# Mutating an antibody Fv against a Bacillota iron chaperone

The antibody covers a mostly helical surface of an iron chaperone from Bacillota, where isoleucine and phenylalanine side chains lie among many acidic residues and a few lysines. All structures here are computed, and each outcome reflects a prediction about the interface rather than an affinity measurement.

Target sequence: MYKNFEEYIFKIENEKIKEKLIKIFEWIEENYPMLDTRIAWNQPMFTHHGTFIIGFSFATSHISVAPEWNVIDIFREEIENSGYKTGKKIFRITLKDELPFGILKDILDFTIDDKKEILTFWKPQEKKEC

Starting Fv: VH: EVQLVESGGGLVQPGGSLRLSCAASEFTVSDYNMSWVRQAPGKGLEWVSVIRLTLKIYYADSVKGRFTISRDNSKNTLYLQMNSLRAEDTGVYYCARLLKDAFWYWGQGTLVTVSS VL: DIQMTQSPSSLSASVGDRVTITCQASQDIGNKLNWYQQKPGKAPKLLIFDAKYLRTGVPSRFSASGSGTDFTFTISSLQPEDIATYYCHQSYSYPWTFGQGTRLEIK

Predicted complex (target, then binder):
């Protein structure tokens, strides 16, 4: 398991992917200084008060952005209208894509507000009342 | 915590002018879409204006040409300049910060009364 | 301009009742419909956005559905603290417009 973001980034062989991911991480750190960083499940993640905010991974030709459950559904239209492909729980940034700072800002602002009172790593799922 | 505090309301005669201010704390105004919404006494909500982070500006038809939304980034403050005021402009004016074009954060409002 | 028509304009109900408020748009607005609660003397609060998503911290007795032109807001079991005026708001196109409001009272 990687120890930190620096070790994770150092092992990226594709220089274009590495450059894009560094730009994203620096932008988040500059604009969201309240967020902490951790490696979990061998992936870089940003947290707030120990709760998960957003995670990242990479492949040969794209970066995957993984917010919390349901966040992709909430933002799917905005993400796709901006030209990015979505999966069930992720969206992708390809080598040819612009960096989606507008979408990232909206997702981060939403998630930080949504989880401001959450103390667990994952947001609890909604429970039925009996 | 995000806070918005409106000020500058008061009593003014028809045809007069007022400038409303909305001081923001815990965020930078120029990084968000910001809006004014008003409410006449005993009446419903009416959207007034929005300034988008792209700097595009939109107004309700009832205020076009008379009201100007702007911001001062050095003071982290949103403004609404209201000219040629009419009795129907009377109401509480709220400043709001947007997310997904919904009004997520509201100030407490400032009262504008336009009366002879 | 898009007209938003709420029904009813006012409503009296008992604690524990199911309350339903409707909002009709004069043209198709997709899912760009938001619901706000305003208690007397206070600023409005966003409860529901994009027709159906509950903002965190809003009690689960609140819900909403709809798309296109017809939208529904529901309180499954009315509580005393739910006394307020409720507004729908379309964010589909400028000028953004609100419904006229529904004043909810306890019998």
């Amino acid at each position: 398991m990687y120890k930190n973001f620096e070790e994770y980034i150092f092992k990226i062989e594709n220089e274009k992917i590495k450059e894009k991911l560094i730009k994203i991480f620096e932008w988040i750190e500059e604009n969201y200084p309240m967020l902490d960083t951790r490696i979990a499940w061998n992936q870089p993640m940003f947290t707030h008060h120990g709760t998960f905010i957003i995670g990242f991974s990479f492949a040969t030709s794209h970066i995957s952005v993984a917010p919390e459950w349901n966040v992709i559904d909430i933002f799917r239209e905005e993400i796709e209208n901006s030209g990015y492909k979505t999966g069930k729980k992720i969206f992708r940034i390809t080598l040819k894509d612009e960096l989606p700072f507008g979408i990232l800002k909206d997702i981060l602002d939403f998630t930080i507000d949504d989880k401001k009172e959450i103390l667990t790593f994952w947001k609890p799922q909604e429970k039925k009342e009996c | 915590e995000v806070q918005l505090v409106e000020s500058g309301g008061g009593l003014v005669q028809p045809g007069g002018s007022l400038r409303l201010s909305c001081a923001a704390s815990e965020f930078t105004v120029s990084d968000y879409n910001m809006s004014w919404v008003r409410q006449a006494p005993g009446k419903g909500l009416e959207w007034v204006s929005v300034i988008r982070l792209t700097l595009k500006i939109y107004y309700a038809d009832s205020v076009k040409g008379r009201f100007t939304i702007s911001r001062d980034n050095s003071k982290n403050t949103l403004y609404l300049q209201m000219n040629s005021l009419r009795a129907e402009d009377t109401g509480v004016y709220y400043c709001a910060r947007l997310l997904k074009d919904a009004f997520w954060y509201w100030g407490q409002g400032t009262l504008v009364t336009v009366s002879s | 301009d898009i007209q938003m028509t709420q029904s009813p304009s006012s409503l009296s109900a008992s604690v524990g009742d199911r309350v339903t408020i409707t909002c009709q748009a004069s043209q198709d607005i997709g899912n760009k419909l938001n619901w706000y609660q305003q208690k007397p003397g206070k600023a409005p609060k966003l409860l529901i956005f994009d027709a159906k998503y509950l903002r965190t911290g809003v009690p689960s007795r609140f819900s909403a559905s709809g798309s296109g032109t017809d939208f529904t807001f529901t309180i499954s079991s009315l509580q005393p603290e739910d006394i307020a005026t409720y507004y729908c708001h379309q964010s589909y196109s400028y000028p953004w417009t609100f419904g006229q409001g529904t004043r909810l009272e306890i019998k």

Residues are numbered sequentially along each chain, not by an antibody scheme. Each round is compared with the parent, the best design up to that point.

Round 1. Proline goes in place of heavy-chain Lys100, and asparagine in place of light-chain Asp50. The CDR-H3 lysine packs against target Ile74 and Phe75, hydrogen-bonds to the Ile74 backbone and pairs with Glu78, a charge that the CDR-L2 aspartate also sits near. Predicted affinity falls sharply, and no reliable pose emerges. Losing the lysine's interactions probably outweighs any relief of repulsion, though the two mutations are not separated.

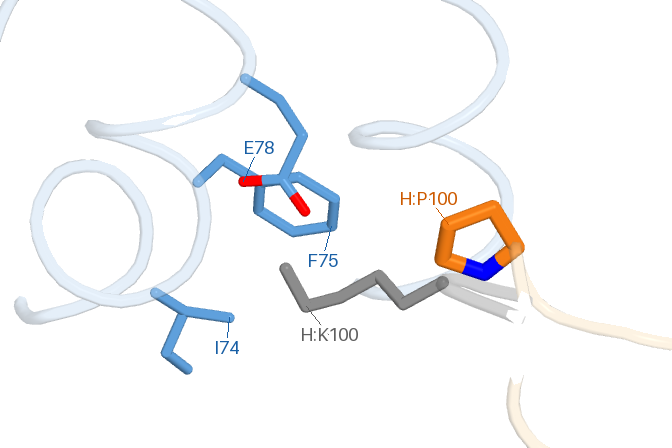
Proline in place of heavy-chain Lys100, laid on the parent's pose by target Ile74, Phe75 and Glu78, with the old side chain gray, the new one orange and the target blue. Throughout, dashed lines are the polar contacts of just the one model drawn; the text counts only contacts that most of the models share.

Round 2. The mutation is serine in place of heavy-chain Tyr32, a CDR-H1 residue that rests against target Lys105 and Asp109 and hydrogen-bonds to the latter. It is predicted to weaken binding greatly. The binder's placement becomes uncertain, perhaps because serine is too short to reach either partner.

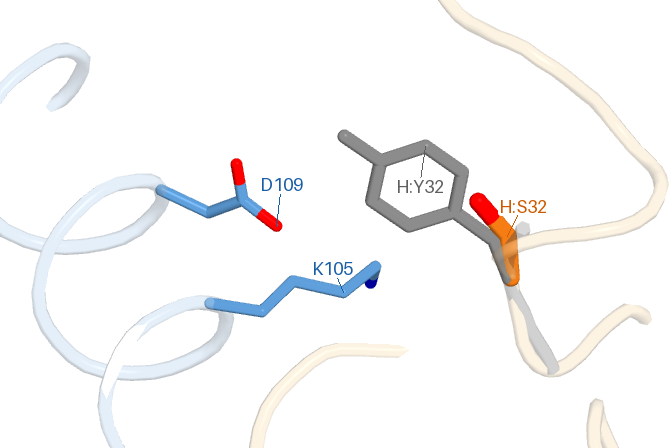
Serine in place of heavy-chain Tyr32, laid on the parent's pose by target Lys105 and Asp109.

Round 3. Histidine stands in place of heavy-chain Leu99, which packs from CDR-H3 onto target Asp106 and Phe110. This is predicted to be strongly deleterious. There is no dependable pose to inspect, but a flat, polar ring may fit poorly where leucine meets the phenylalanine.

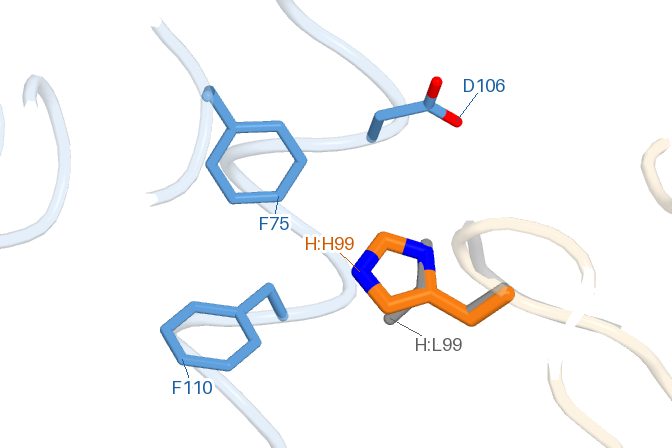
Histidine in place of heavy-chain Leu99, laid on the parent's pose by target Phe75, Asp106 and Phe110.

Round 4. Glutamate is tried in place of heavy-chain Tyr32, the neighbor of target Lys105 and Asp109. The mutation is expected to reduce affinity substantially, and leaves the complex poorly defined. Glutamate could pair with the lysine, but repulsion from Asp109 and the lost packing plausibly matter more.

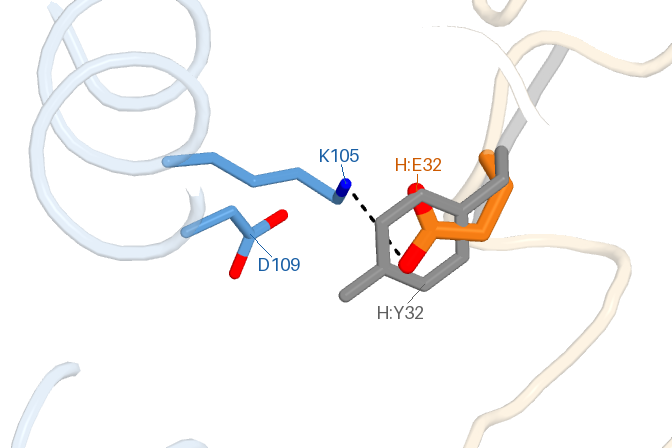
Glutamate in place of heavy-chain Tyr32, with target Lys105 and Asp109.

Round 5. Arginine goes in place of heavy-chain Trp104, whose ring lies against target Phe110 and Asp113 from CDR-H3. Predicted affinity falls steeply, with no trustworthy pose. Even with acidic residues nearby, a positive charge seems a poor substitute for a broad aromatic surface.

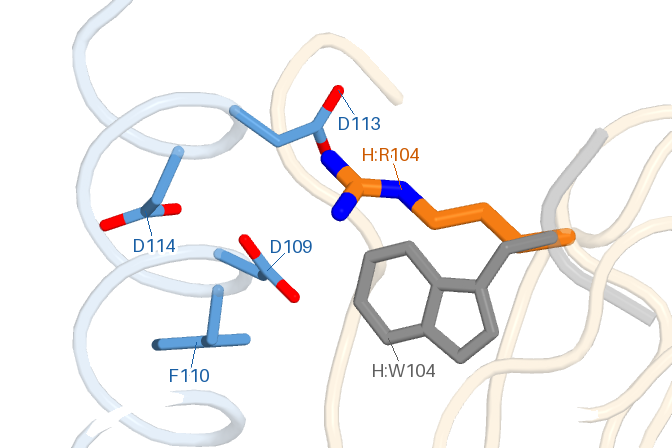
Arginine in place of heavy-chain Trp104, laid on the parent's pose by target Asp109, Phe110, Asp113 and Asp114.

Round 6. This round combines leucine in place of heavy-chain Asp31 with phenylalanine in place of light-chain Tyr53. The CDR-H1 aspartate hydrogen-bonds through its backbone to target Lys105, and the CDR-L2 tyrosine packs on Ile74. The pair is predicted to weaken binding, and the pose is unresolved. Both contacts could in principle survive, so they do not explain the result.

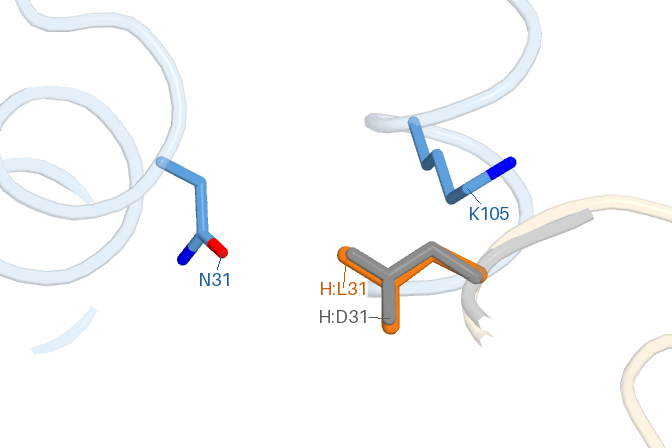
Leucine in place of heavy-chain Asp31, laid on the parent's pose by target Asn31 and Lys105.

Round 7. Arginine is put in place of both heavy-chain Tyr32, which touches target Lys105 and Asp109, and heavy-chain Trp104, which touches Phe110 and Asp113. A large fall in predicted affinity follows, without a credible pose. Arginine at 104 does as much alone, so this says little about position 32.

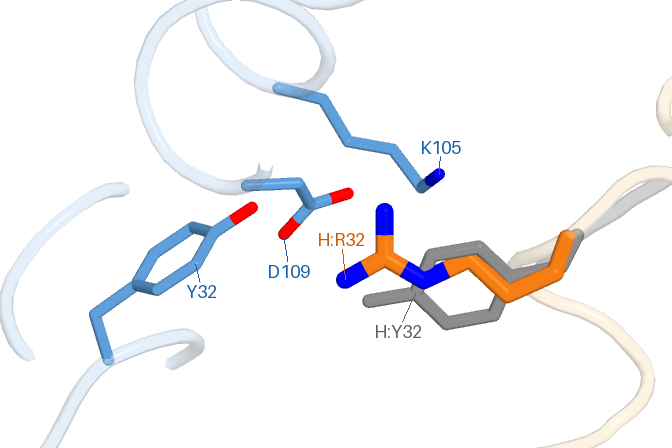
Arginine in place of heavy-chain Tyr32, laid on the parent's pose by target Tyr32, Lys105 and Asp109.

Round 8. Lysine takes the place of heavy-chain Trp104, the ring against target Phe110 and Asp113. It is predicted to be highly deleterious, and the binder finds no convincing position. Two different cations now give the same result, suggesting that the site needs tryptophan's bulk and packing.

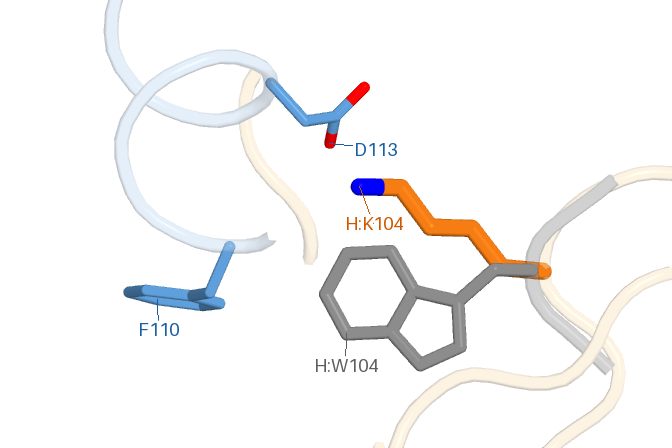
Lysine in place of heavy-chain Trp104, laid on the parent's pose by target Phe110 and Asp113.

Round 9. Aspartate is tried in place of heavy-chain Lys100, which contacts target Ile74, Phe75 and Glu78. This is expected to reduce affinity greatly. The pose is unreliable, but a short acid would presumably lose the hydrophobic packing and turn a salt bridge into repulsion.

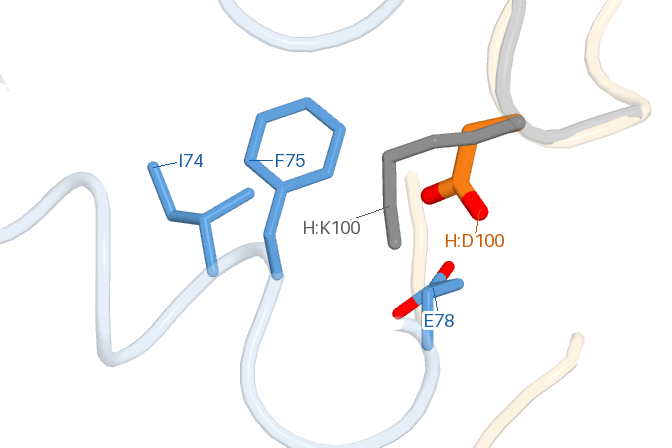
Aspartate in place of heavy-chain Lys100, laid on the parent's pose by target Ile74, Phe75 and Glu78.

Round 10. Tyrosine goes in place of heavy-chain Leu53, a CDR-H2 residue with no consistent target contact. Predicted affinity rises, and this variant becomes the parent. The ring packs on target Lys105, possibly because it reaches farther than leucine. Elsewhere, heavy-chain Arg97 pairs with target Asp113 while light-chain Arg55 loses that salt bridge. Heavy-chain Leu99 trades target Phe110 for Asp109 and Asp113, and heavy-chain Tyr32 loses its hydrogen bond, so the gain may not be purely local.

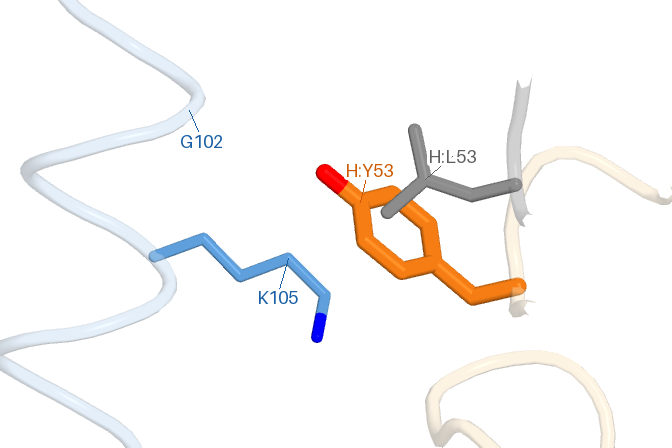
Tyrosine in place of heavy-chain Leu53, with target Gly102 and Lys105.

Round 11. The mutation is glycine in place of light-chain Thr56, which hydrogen-bonds from CDR-L2 to target Asp114 and Lys123. It is predicted to strengthen binding and is carried forward. Glycine bonds to Asp114 through its backbone, and the pose shifts. Heavy-chain Tyr32 regains its hydrogen bond to target Asp109, and heavy-chain Leu99 moves from Asp109 onto Asp106 and Phe110. Heavy-chain Tyr53 leaves target Lys105, and heavy-chain Arg97 leaves Asp113. Removing the side chain may let the binder settle more comfortably.

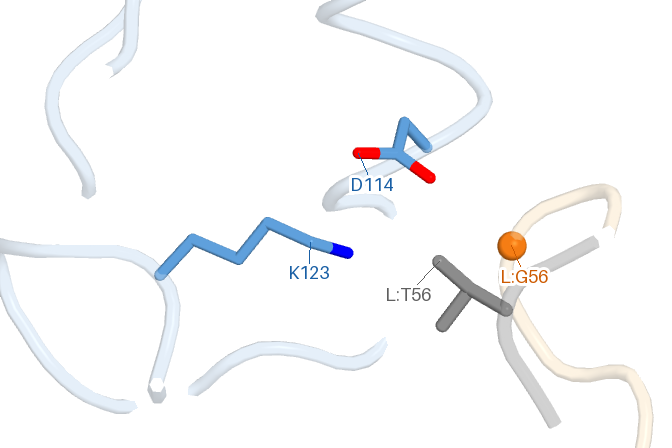
Glycine in place of light-chain Thr56, with target Asp114 and Lys123.

Round 12. Asparagine stands in place of heavy-chain Tyr105, a CDR-H3 hydrogen-bond partner of target Asp113. Predicted affinity falls a long way, and no pose is well supported. Asparagine can also donate hydrogen bonds, but probably lacks the reach and bulk of the ring.

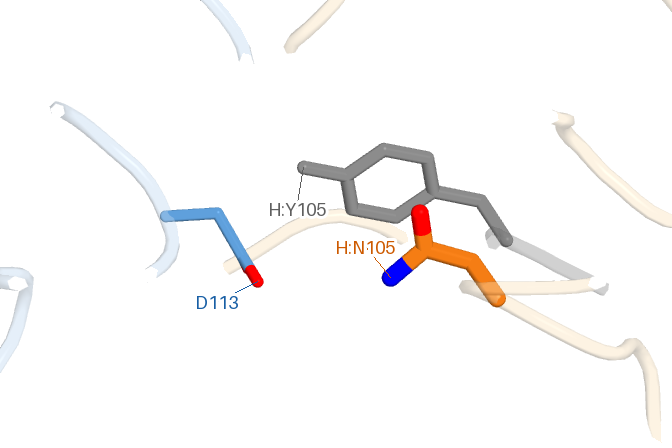
Asparagine in place of heavy-chain Tyr105, with target Asp113.

Round 13. Arginine goes in place of heavy-chain Tyr32, and phenylalanine in place of heavy-chain Tyr105. The first tyrosine packs on target Lys105 and Asp109, and the two hydrogen-bond to Asp109 and Asp113 respectively. The combination is predicted to be beneficial and becomes the parent. Arginine keeps the packing on Lys105 and forms a salt bridge with Asp109, while phenylalanine packs on Asp113. Heavy-chain Arg97 and Leu99 also engage target Asp109. A long cation plausibly suits this site better than serine or glutamate, and the ring at 105 seems to matter more than its hydroxyl, but neither mutation can be credited alone.

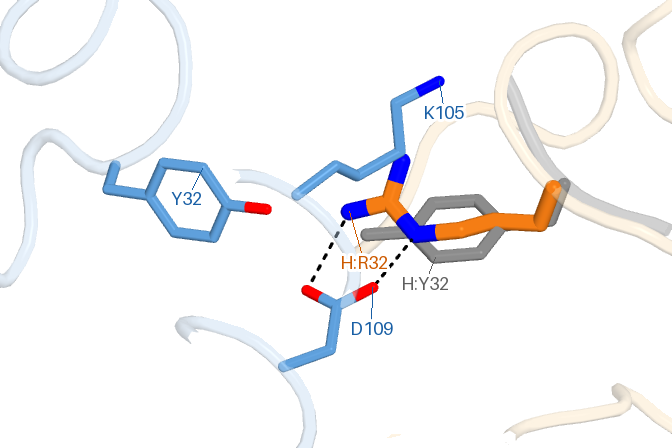
Arginine in place of heavy-chain Tyr32, with target Tyr32, Lys105 and Asp109.

Round 14. Leucine is tried in place of light-chain Tyr53, together with lysine in place of light-chain Arg55. The tyrosine packs on target Ile74. In this parent the CDR-L2 arginine again pairs with target Asp113, close to the like charge of Lys116. The mutations are expected to reduce affinity. Lysine keeps both relationships, but leucine only grazes Ile74. Heavy-chain Asp31 gains packing on target Lys105, and light-chain Asp50 is no longer near Glu78. Poorer coverage of Ile74 is a likely cause, though it is not isolated.

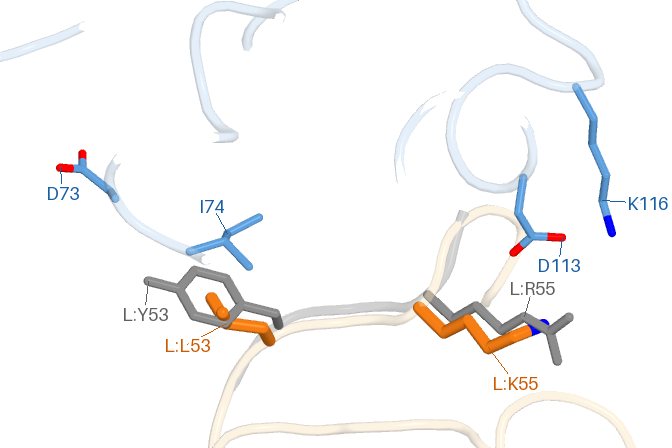
Leucine in place of light-chain Tyr53 and lysine in place of light-chain Arg55, with target Asp73, Ile74, Asp113 and Lys116.

Round 15. Glutamine goes in place of heavy-chain Asp31, whose backbone bonds to target Lys105. This is predicted to weaken binding severely, leaving the pose in doubt. The backbone contact does not explain it. Both glutamine and the earlier leucine remove a negative charge near the lysine, which may matter.

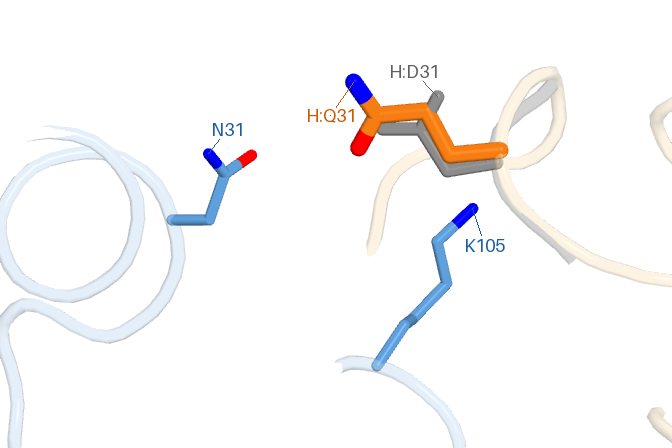
Glutamine in place of heavy-chain Asp31, laid on the parent's pose by target Asn31 and Lys105.

Round 16. Proline is put in place of light-chain Arg55, which pairs with target Asp113 near Lys116. Predicted affinity falls sharply, and no reliable complex results. Unlike lysine, proline cannot make the salt bridge, and it may also distort the loop.

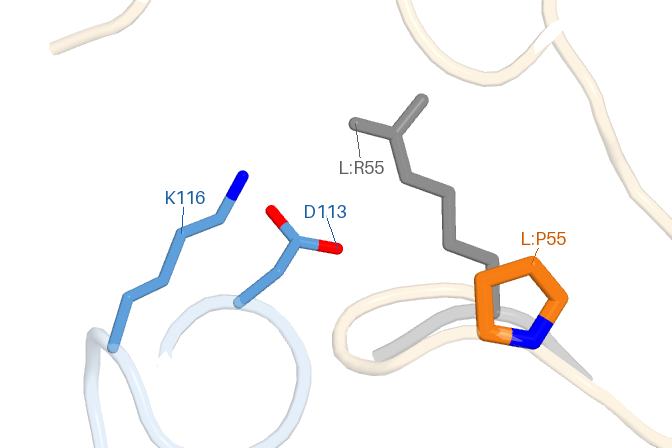
Proline in place of light-chain Arg55, laid on the parent's pose by target Asp113 and Lys116.

The best design is that of round 13, with heavy-chain Arg32, Tyr53 and Phe105 and light-chain Gly56. Its predicted affinity is far above that of the start, although confidence in the modelled interface is only moderate.

Final Fv: VH: EVQLVESGGGLVQPGGSLRLSCAASEFTVSDRNMSWVRQAPGKGLEWVSVIRYTLKIYYADSVKGRFTISRDNSKNTLYLQMNSLRAEDTGVYYCARLLKDAFWFWGQGTLVTVSS VL: DIQMTQSPSSLSASVGDRVTITCQASQDIGNKLNWYQQKPGKAPKLLIFDAKYLRGGVPSRFSASGSGTDFTFTISSLQPEDIATYYCHQSYSYPWTFGQGTRLEIK

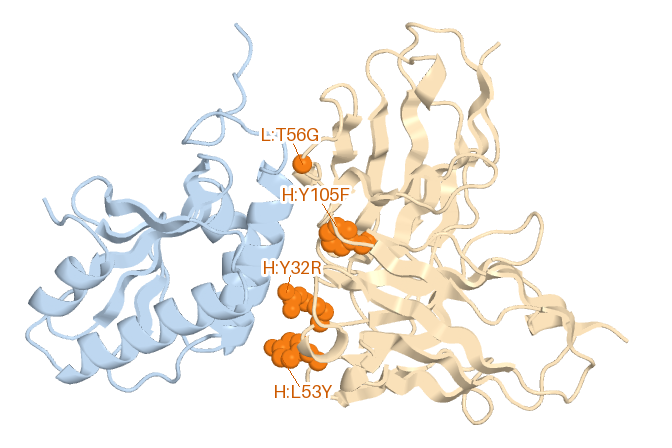
The final complex, with the target pale blue, the binder pale orange and the side chains that differ from the start as orange spheres.

Against this target, the predictions favor a hydrophobic center ringed by complementary charges. Target Phe110 and Ile74 are covered by leucine and tryptophan at heavy-chain 99 and 104 and by aromatic rings at light-chain 49 and 53. Long cations meet the acids: heavy-chain Lys100 at target Glu78, heavy-chain Arg32 and Arg97 at Asp109, light-chain Lys32 at Glu77 and light-chain Arg55 at Asp113.

The predictions also favor a ring at heavy-chain 105, aspartate at heavy-chain 31 and glycine at light-chain 56. Tyrosine is preferred to leucine at heavy-chain 53, though its contact does not persist. They disfavor acids at heavy-chain 32 or 100, small polar residues at heavy-chain 32 or 105, histidine at heavy-chain 99 and proline where a salt bridge stood. Positive charge appears useful only where it does not cost the packing around target Phe110.